Mutating a minibinder against a bacterial PIN domain-containing protein

Target sequence: MNAYVVDTNVAIAANEINCPQASPTCVLKCVAALEEARNGIVCIDNFYHIMQEYMNNLSLAGQPGVGDFFMKWIFDNQGNPDHCEMVEVTPLNGNPKGFEEFPDDEGLADFDLSDRKFVVVALKSQYAPPILNATDSDWWHARDALNQVGVQVRFLCPEQFNE

Starting binder sequence: MTPEQELAQAVADAHEFFRAWRERKAAQPPDQPEPPMDNPEYPGGLEGVIRNLATSFLRYEADQARKAARR

Co-folded model of the target and the binder:
Amino acid sequence: MNAYVVDTNVAIAANEINCPQASPTCVLKCVAALEEARNGIVCIDNFYHIMQEYMNNLSLAGQPGVGDFFMKWIFDNQGNPDHCEMVEVTPLNGNPKGFEEFPDDEGLADFDLSDRKFVVVALKSQYAPPILNATDSDWWHARDALNQVGVQVRFLCPEQFNE
Amino acid sequence: MTPEQELAQAVADAHEFFRAWRERKAAQPPDQPEPPMDNPEYPGGLEGVIRNLATSFLRYEADQARKAARR
């Protein structure tokens, strides 16, 4: 049984399968990763910051895509421990994007506040899940610092980052 | 079928699934809620379409890796 933290950009990228101009390789990698995660355990926070970000960026209105259906699946299954882990996190007073559990590491001092919830969930999860990520260069630049604090990031579209 | 042909078919099936949904929506009076995403013409509905995409892509990737390893 495998567990995952899923960055919203994976679902956003997977939605591109609906469009003729989509990049087939990265898009297909994201589709496959969402299916892998749906068949395992998706880790989300108990303050619903992750679920709220999914709902802010994904919608069943109009022409829903693969990523929009992933959001719907998680919403419907978030109370089922066979499919979702609700991870206890501690938001900072006065900064709802900050968390007490976020590492006090110099290499992460500038890490995007809006992404810290994924890191904290991965650290607090009982499963030590990887964080699935598609195309965010901020995650790529932080990858060594994240690894040093025990967070694995699985970059689904690594060919999109210059070496 | 080759893995490439299976993947192309899986992509075509996904596009057809969403195209069929658009046709059902366009056929509704404008004051109706959106049609359900379930499409009984596809085995397993939406979950089946997604699973087929995922498995076809993973098989294609494995085949590409085997071809690269022979070089």

All structures and binding effects here are model predictions, and none is an experimental finding.

Mutant 1 changes binder Arg22 to Glu, in the first helix, and Glu34 to Gln, in the loop. In silico, its affinity declines relative to the starting design, which remains the incumbent. Arg22 rests against target Gln63, while Glu34 lies on target Gly62 and hydrogen bonds to its backbone. The mutant cannot be placed reliably on the target, so the cost of reversing one charge cannot be separated from that of removing the other.

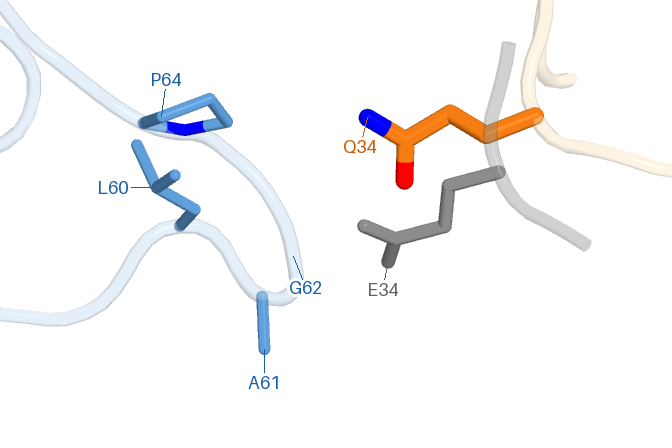
Binder Glu34 to Gln near target Ala61, Gly62 and Pro64, with the old side chain gray, the new one orange and target residues blue. Each close-up shows one of several predicted models, with close polar atoms joined by dashes; only those that persist from model to model count as bonds in the text.

Mutant 2 pairs Phe18 to Trp, in the first helix, with Arg51 to Phe, in the second: probably a much worse binder, by prediction. Phe18 sits against target Asn18 and Gly65. Arg51 forms a salt bridge with target Glu35, though it also lies near the positive target Arg38. A larger ring might crowd the first site, and Phe cannot keep the salt bridge, but no dependable complex emerges to check either idea.

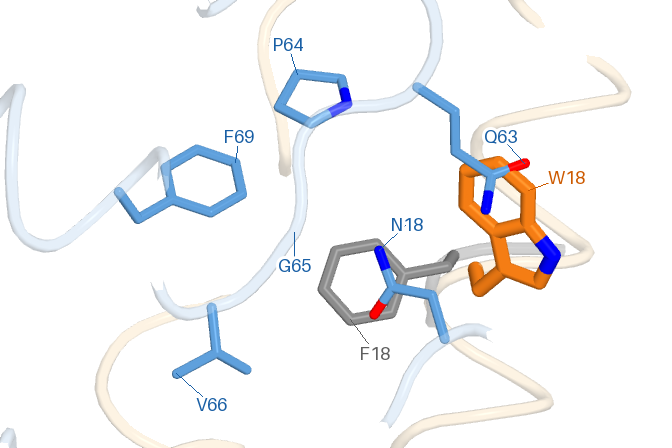
Binder Phe18 to Trp, overlaid on the earlier design's pose, near target Asn18, Gly65 and Phe69.

Mutant 3 takes Glu34 to Gln and Ala54 to Met. Given both, the binder is predicted to bind much more weakly. Ala54, in the second helix, fits against target Ala32 and Glu35, where a long side chain may lack room. The binding geometry becomes uncertain, and with the loop contact to target Gly62 also mutated, Met cannot take the blame alone.

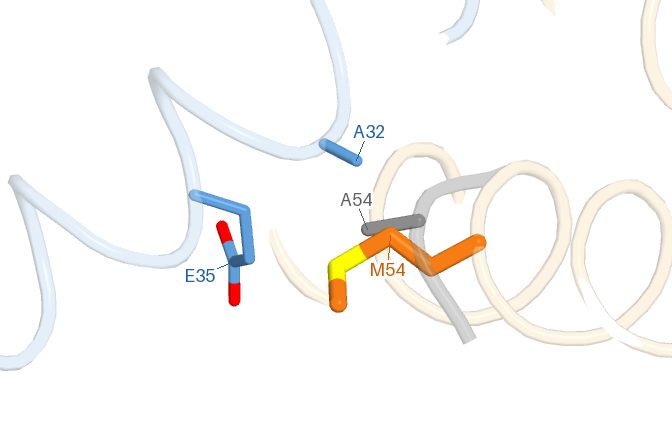
Binder Ala54 to Met beside target Ala32 and Glu35.

Mutant 4, Val11 to Ala in the first helix, appears to impair predicted binding. Val11 only grazes target Leu28, yet trimming it leaves the model unsure where the binder sits. So light a contact hardly explains the result; Val may also support the binder's own packing.

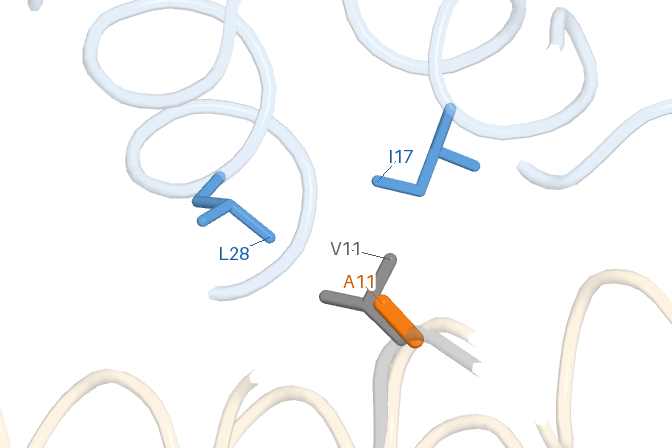
Binder Val11 to Ala near target Ile17 and Leu28.

Mutant 5 is Ala54 to Val. Its computed affinity is on par with the incumbent's, and it is not carried forward. Val meets target Ala32 and Glu35 just as Ala does. Elsewhere, binder His15 takes up contact with target Asn18 as binder Phe18 lets go of it, and binder Trp21 trades target Gly62 and Gln63 for Phe69. Position 54 seems to accommodate a compact branched side chain without profiting from it.

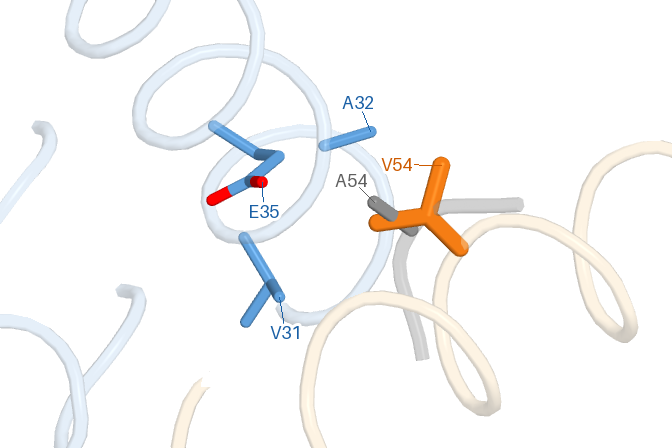
Binder Ala54 to Val beside target Val31, Ala32 and Glu35.

Mutant 6 carries Arg51 to Phe alone, and the prediction is that it probably binds less well. An uncharged ring cannot pair with target Glu35, and no convincing complex forms. Removing the positive charge near target Arg38 evidently does not compensate. The drop is smaller than in mutant 2, suggesting that Trp18 adds a cost of its own there.

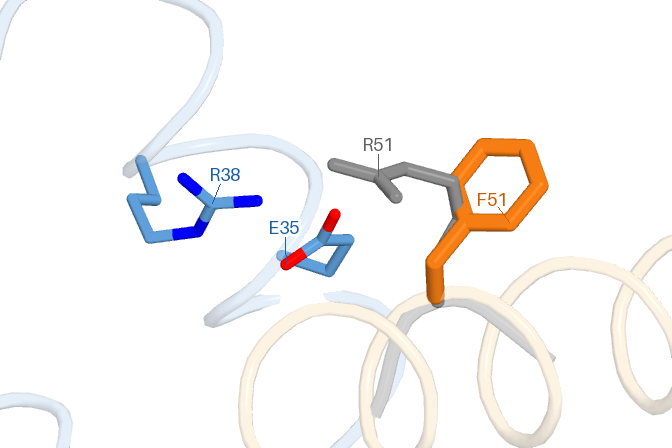
Binder Arg51 to Phe near target Glu35 and Arg38.

Mutant 7 changes Met37 to Asn, in the loop. With this mutation the binder is expected to bind better, and it becomes the incumbent. Met lies against target Pro64 and Phe69, whereas Asn holds no consistent target contact in this model. Binder Leu46, in the second helix, now reaches target Pro64. A smaller, polar loop residue may let that helix settle onto the hydrophobic patch.

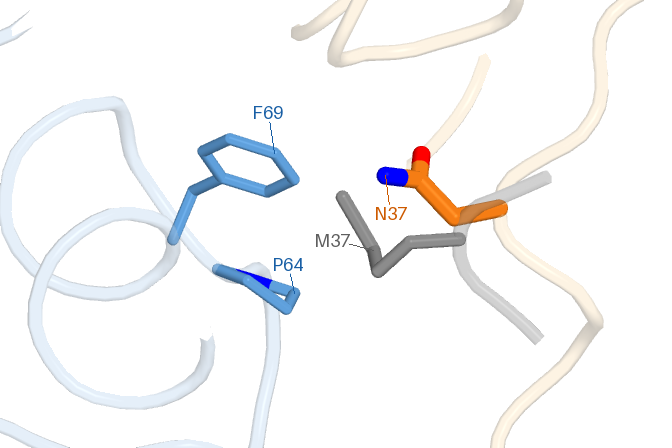
Binder Met37 to Asn near target Pro64 and Phe69.

Mutant 8, His15 to Arg in the first helix, appears to weaken binding in the model. Both side chains hydrogen bond to the backbone of target Ile17, but only His also lies against target Asn18. A new contact between binder Leu53 and target Leu28 does not make up the difference. The compact ring probably suits this target loop better than a long, flexible chain.

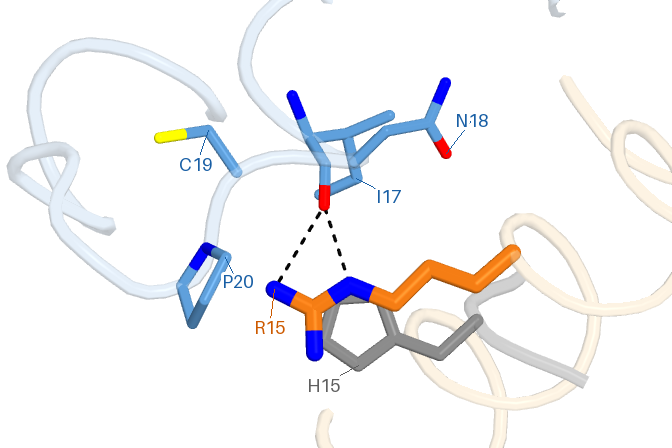
Binder His15 to Arg beside target Ile17, Asn18, Cys19 and Pro20.

Mutant 9 combines His15 to Arg with Arg51 to Lys. In silico, affinity falls below the incumbent's. Arg15 again keeps the bond to target Ile17 and loses Asn18. In the incumbent, Arg51 only brushes target Glu35, and Lys does the same. The binder's aromatics shift: Phe18 leaves target Asn18 and Gln63 for Val66 and Phe69, and Trp21 moves from target Gln63 to Phe69. His15 to Arg is unfavorable alone, so the role of Lys is unclear here.

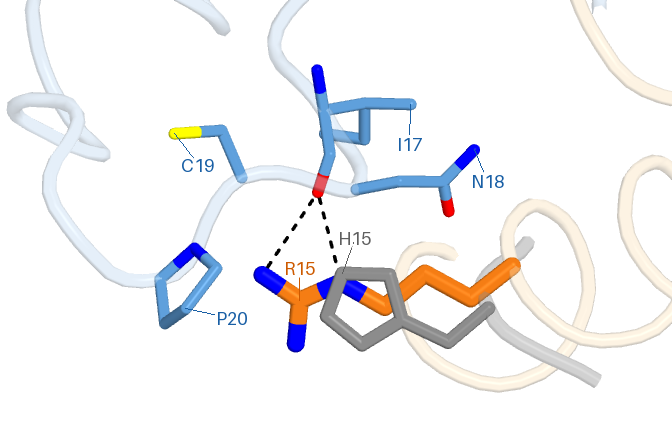
Binder His15 to Arg in mutant 9, beside target Ile17, Asn18, Cys19 and Pro20.

Mutant 10 has Arg22 to Glu and Glu34 to Phe: on prediction, probably a far weaker binder. Position 22 exchanges a faint contact with target Asn18 for one with Gly62. Phe34 cannot hydrogen bond through its side chain, and it leaves target Gly62 for Phe69 and Lys72. Binder Phe18 gains target Val66 and Phe69, and binder Val11 gains target Ile17. However, binder Phe18 and Trp21 both lose target Gln63, and binder Leu46 loses target Pro64. The added hydrophobic contact seems a poor exchange for the earlier grip on this target loop, though neither mutation is isolated.

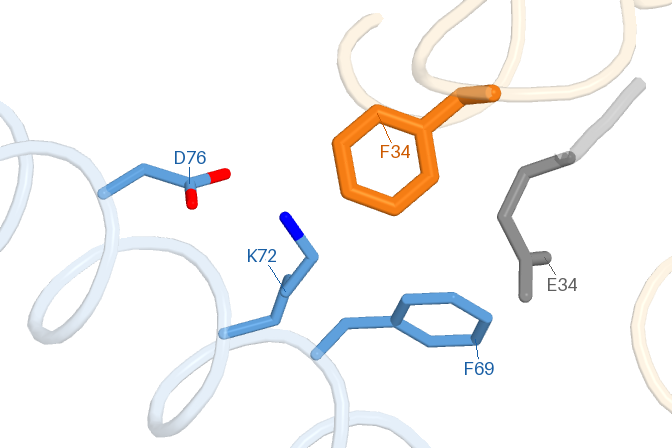
Binder Glu34 to Phe, with the old binder overlaid on the new pose, near target Phe69, Lys72 and Asp76.

Mutant 11 is Arg51 to Ser. Given this mutation, the binder is predicted to bind far less well, and its placement becomes unreliable. Ser is short, neutral and less favorable in a helix. Still, the loss is larger than the marginal contact between Arg51 and target Glu35 would suggest.

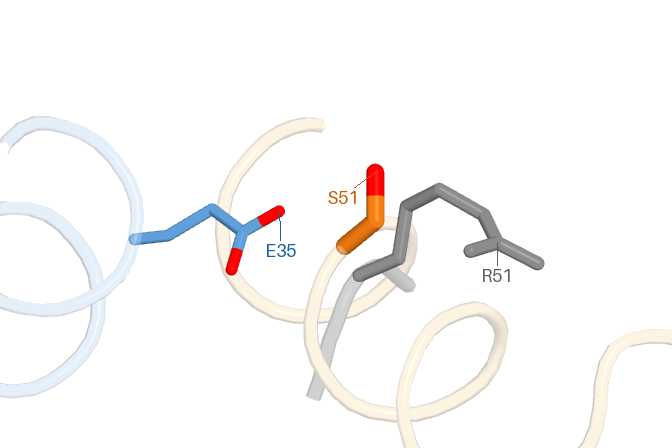
Binder Arg51 to Ser near target Glu35.

Mutant 12, Glu34 to Ala together with Ala54 to Leu, appears to impair predicted binding severely. Ala34 has no side-chain group to bond with the backbone of target Gly62, and Leu54 brings bulk to the close fit against target Ala32 and Glu35. Either could be responsible, and no trustworthy arrangement is found to distinguish them.

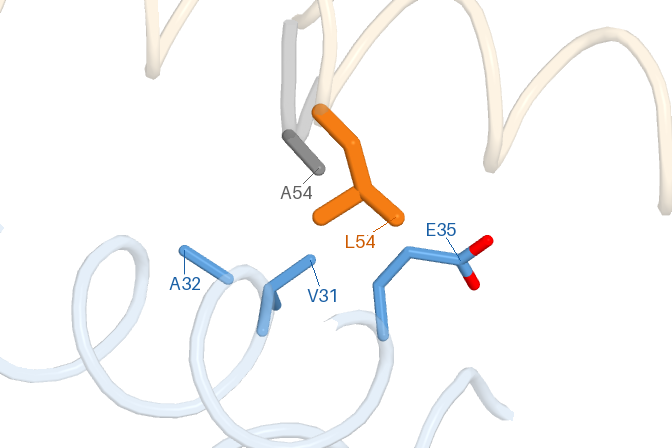
Binder Ala54 to Leu beside target Val31, Ala32 and Glu35.

Mutant 13 is Arg51 to Lys alone. Its computed affinity drops far below the incumbent's, with no well-defined complex. Lys keeps the positive charge near target Glu35, so charge alone seems insufficient; the reach or broad guanidinium group of Arg may matter. The contacts do not explain why the same mutation costs less alongside Arg15 in mutant 9.

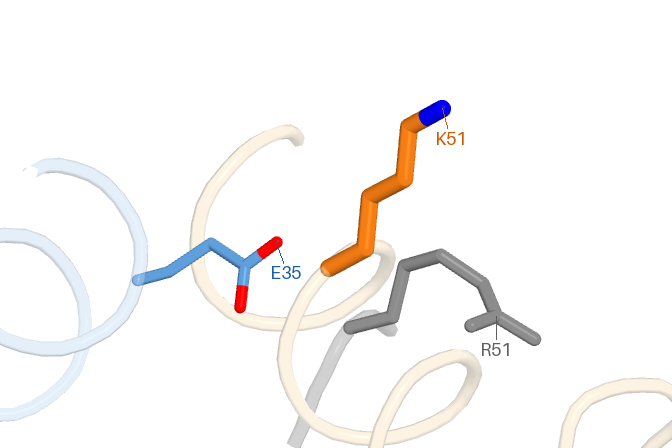
Binder Arg51 to Lys near target Glu35.

Mutant 14 joins Trp21 to Lys, in the first helix, with Glu61 to Arg, in the second. It is probably a much poorer binder, according to the model. Trp21 offers target Gln63 a broad, flat surface that Lys cannot supply. Glu61 lies at the fringe of target Lys29, where Arg would bring like charges together. Both are plausible costs, but the mutant's position on the target is unresolved.

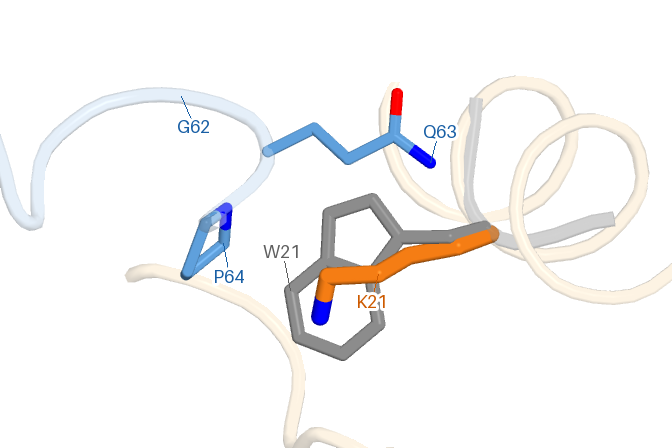
Binder Trp21 to Lys, overlaid on the earlier design's pose, near target Gly62, Gln63 and Pro64.

Mutant 15 makes Glu34 to Asp and Leu58 to Lys. With these, the binder is expected to bind far better, and it becomes the incumbent. Asp keeps the negative charge and the hydrogen bond to the backbone of target Gly62 on a shorter, less flexible side chain. In the second helix, Leu58 rests on target Ala32, whereas Lys forms a salt bridge with target Glu36. Binder Phe18 also gains contact with target Ile17. The new charge pair is an appealing explanation, but neither mutation is tested alone.

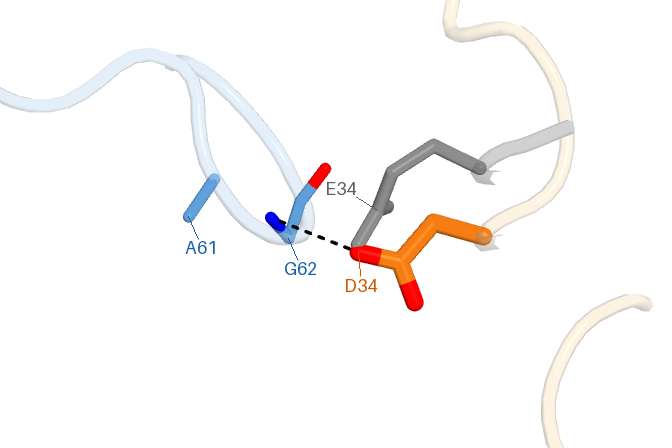
Binder Glu34 to Asp beside target Ala61 and Gly62.

Mutant 16, Glu41 to Asp in the loop plus Arg51 to Lys, appears to reduce predicted binding sharply. Glu41 has no lasting target contact, and the notable neighbor of Arg51 in this incumbent is the like-charged target Arg38. These contacts do not account for the failure to find a reliable complex. The result does echo mutant 13, making Lys51 the likelier cause.

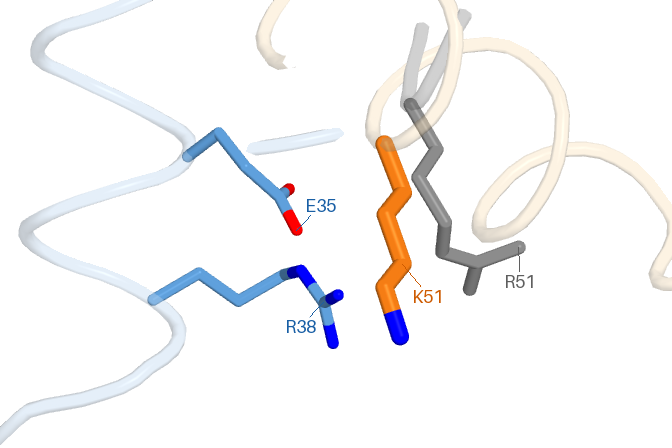
Binder Arg51 to Lys near target Glu35 and Arg38.

Mutant 17 is Asn37 to Pro. In silico, affinity declines steeply relative to the incumbent, and the binding arrangement is left in doubt. In the incumbent, Asn37 sits against target Pro64. Proline restricts the backbone and removes its amide hydrogen, so it may prevent a loop shape that both Met and Asn allow.

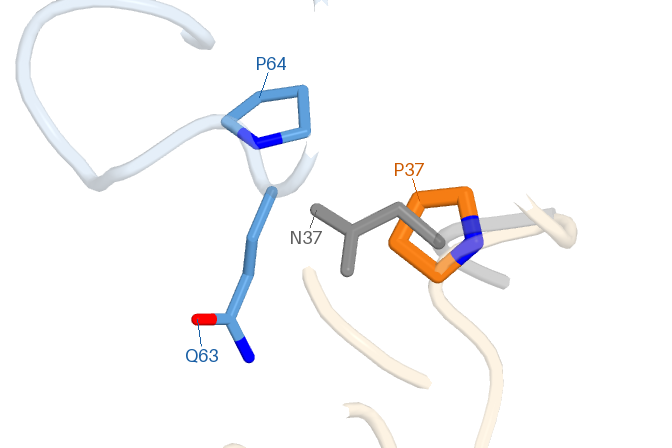
Binder Asn37 to Pro, overlaid on the earlier design's pose, near target Gln63 and Pro64.

The best design overall is mutant 15, which carries Glu34 to Asp, Met37 to Asn and Leu58 to Lys. It is predicted to bind far better than the starting design, and its interface is modelled with confidence.

Final binder sequence: MTPEQELAQAVADAHEFFRAWRERKAAQPPDQPDPPNDNPEYPGGLEGVIRNLATSFKRYEADQARKAARR

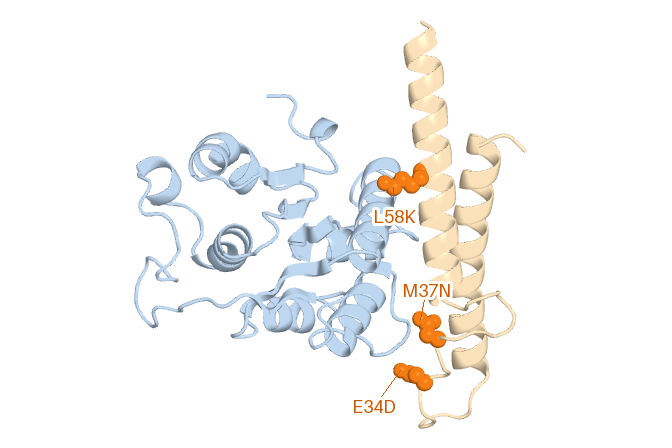
The final complex, with the target pale blue, the binder pale orange and side chains that differ from the start as orange spheres.

Against this target, the predictions favor a binder that holds two loops and an adjoining helical face. Binder His15 bonds to the backbone of target Ile17, and the aromatic Phe18 and Trp21 cover target Ile17, Asn18, Gly62, Gln63 and Gly65. In the binder loop, the favored design has a short acid at 34 bonding to target Gly62 and a small polar Asn at 37 beside target Pro64.

Hydrophobic side chains carry much of the rest, although most are not tested by mutation. Binder Leu46 and Ile50 cover target Pro64, Val66 and Phe69, while binder Leu7, Leu53 and Phe57 meet target Ile17, Leu28, Lys29 and Val31. Position 54 takes a compact Ala, or Val at no predicted gain. Complementary charges complete the interface, with binder Glu47 pairing with target Arg38 and binder Lys58 with target Glu36.

The predictions also favor keeping binder Arg51 and Val11, however modest their contacts look. They argue against Phe, Ser or Lys at 51, Ala at 11, Arg at 15 and Pro at 37. Long side chains at 54, uncharged ones at 34, Trp at 18, Lys at 21, Glu at 22 and Arg at 61 also look unfavorable, though that evidence comes only from paired mutations.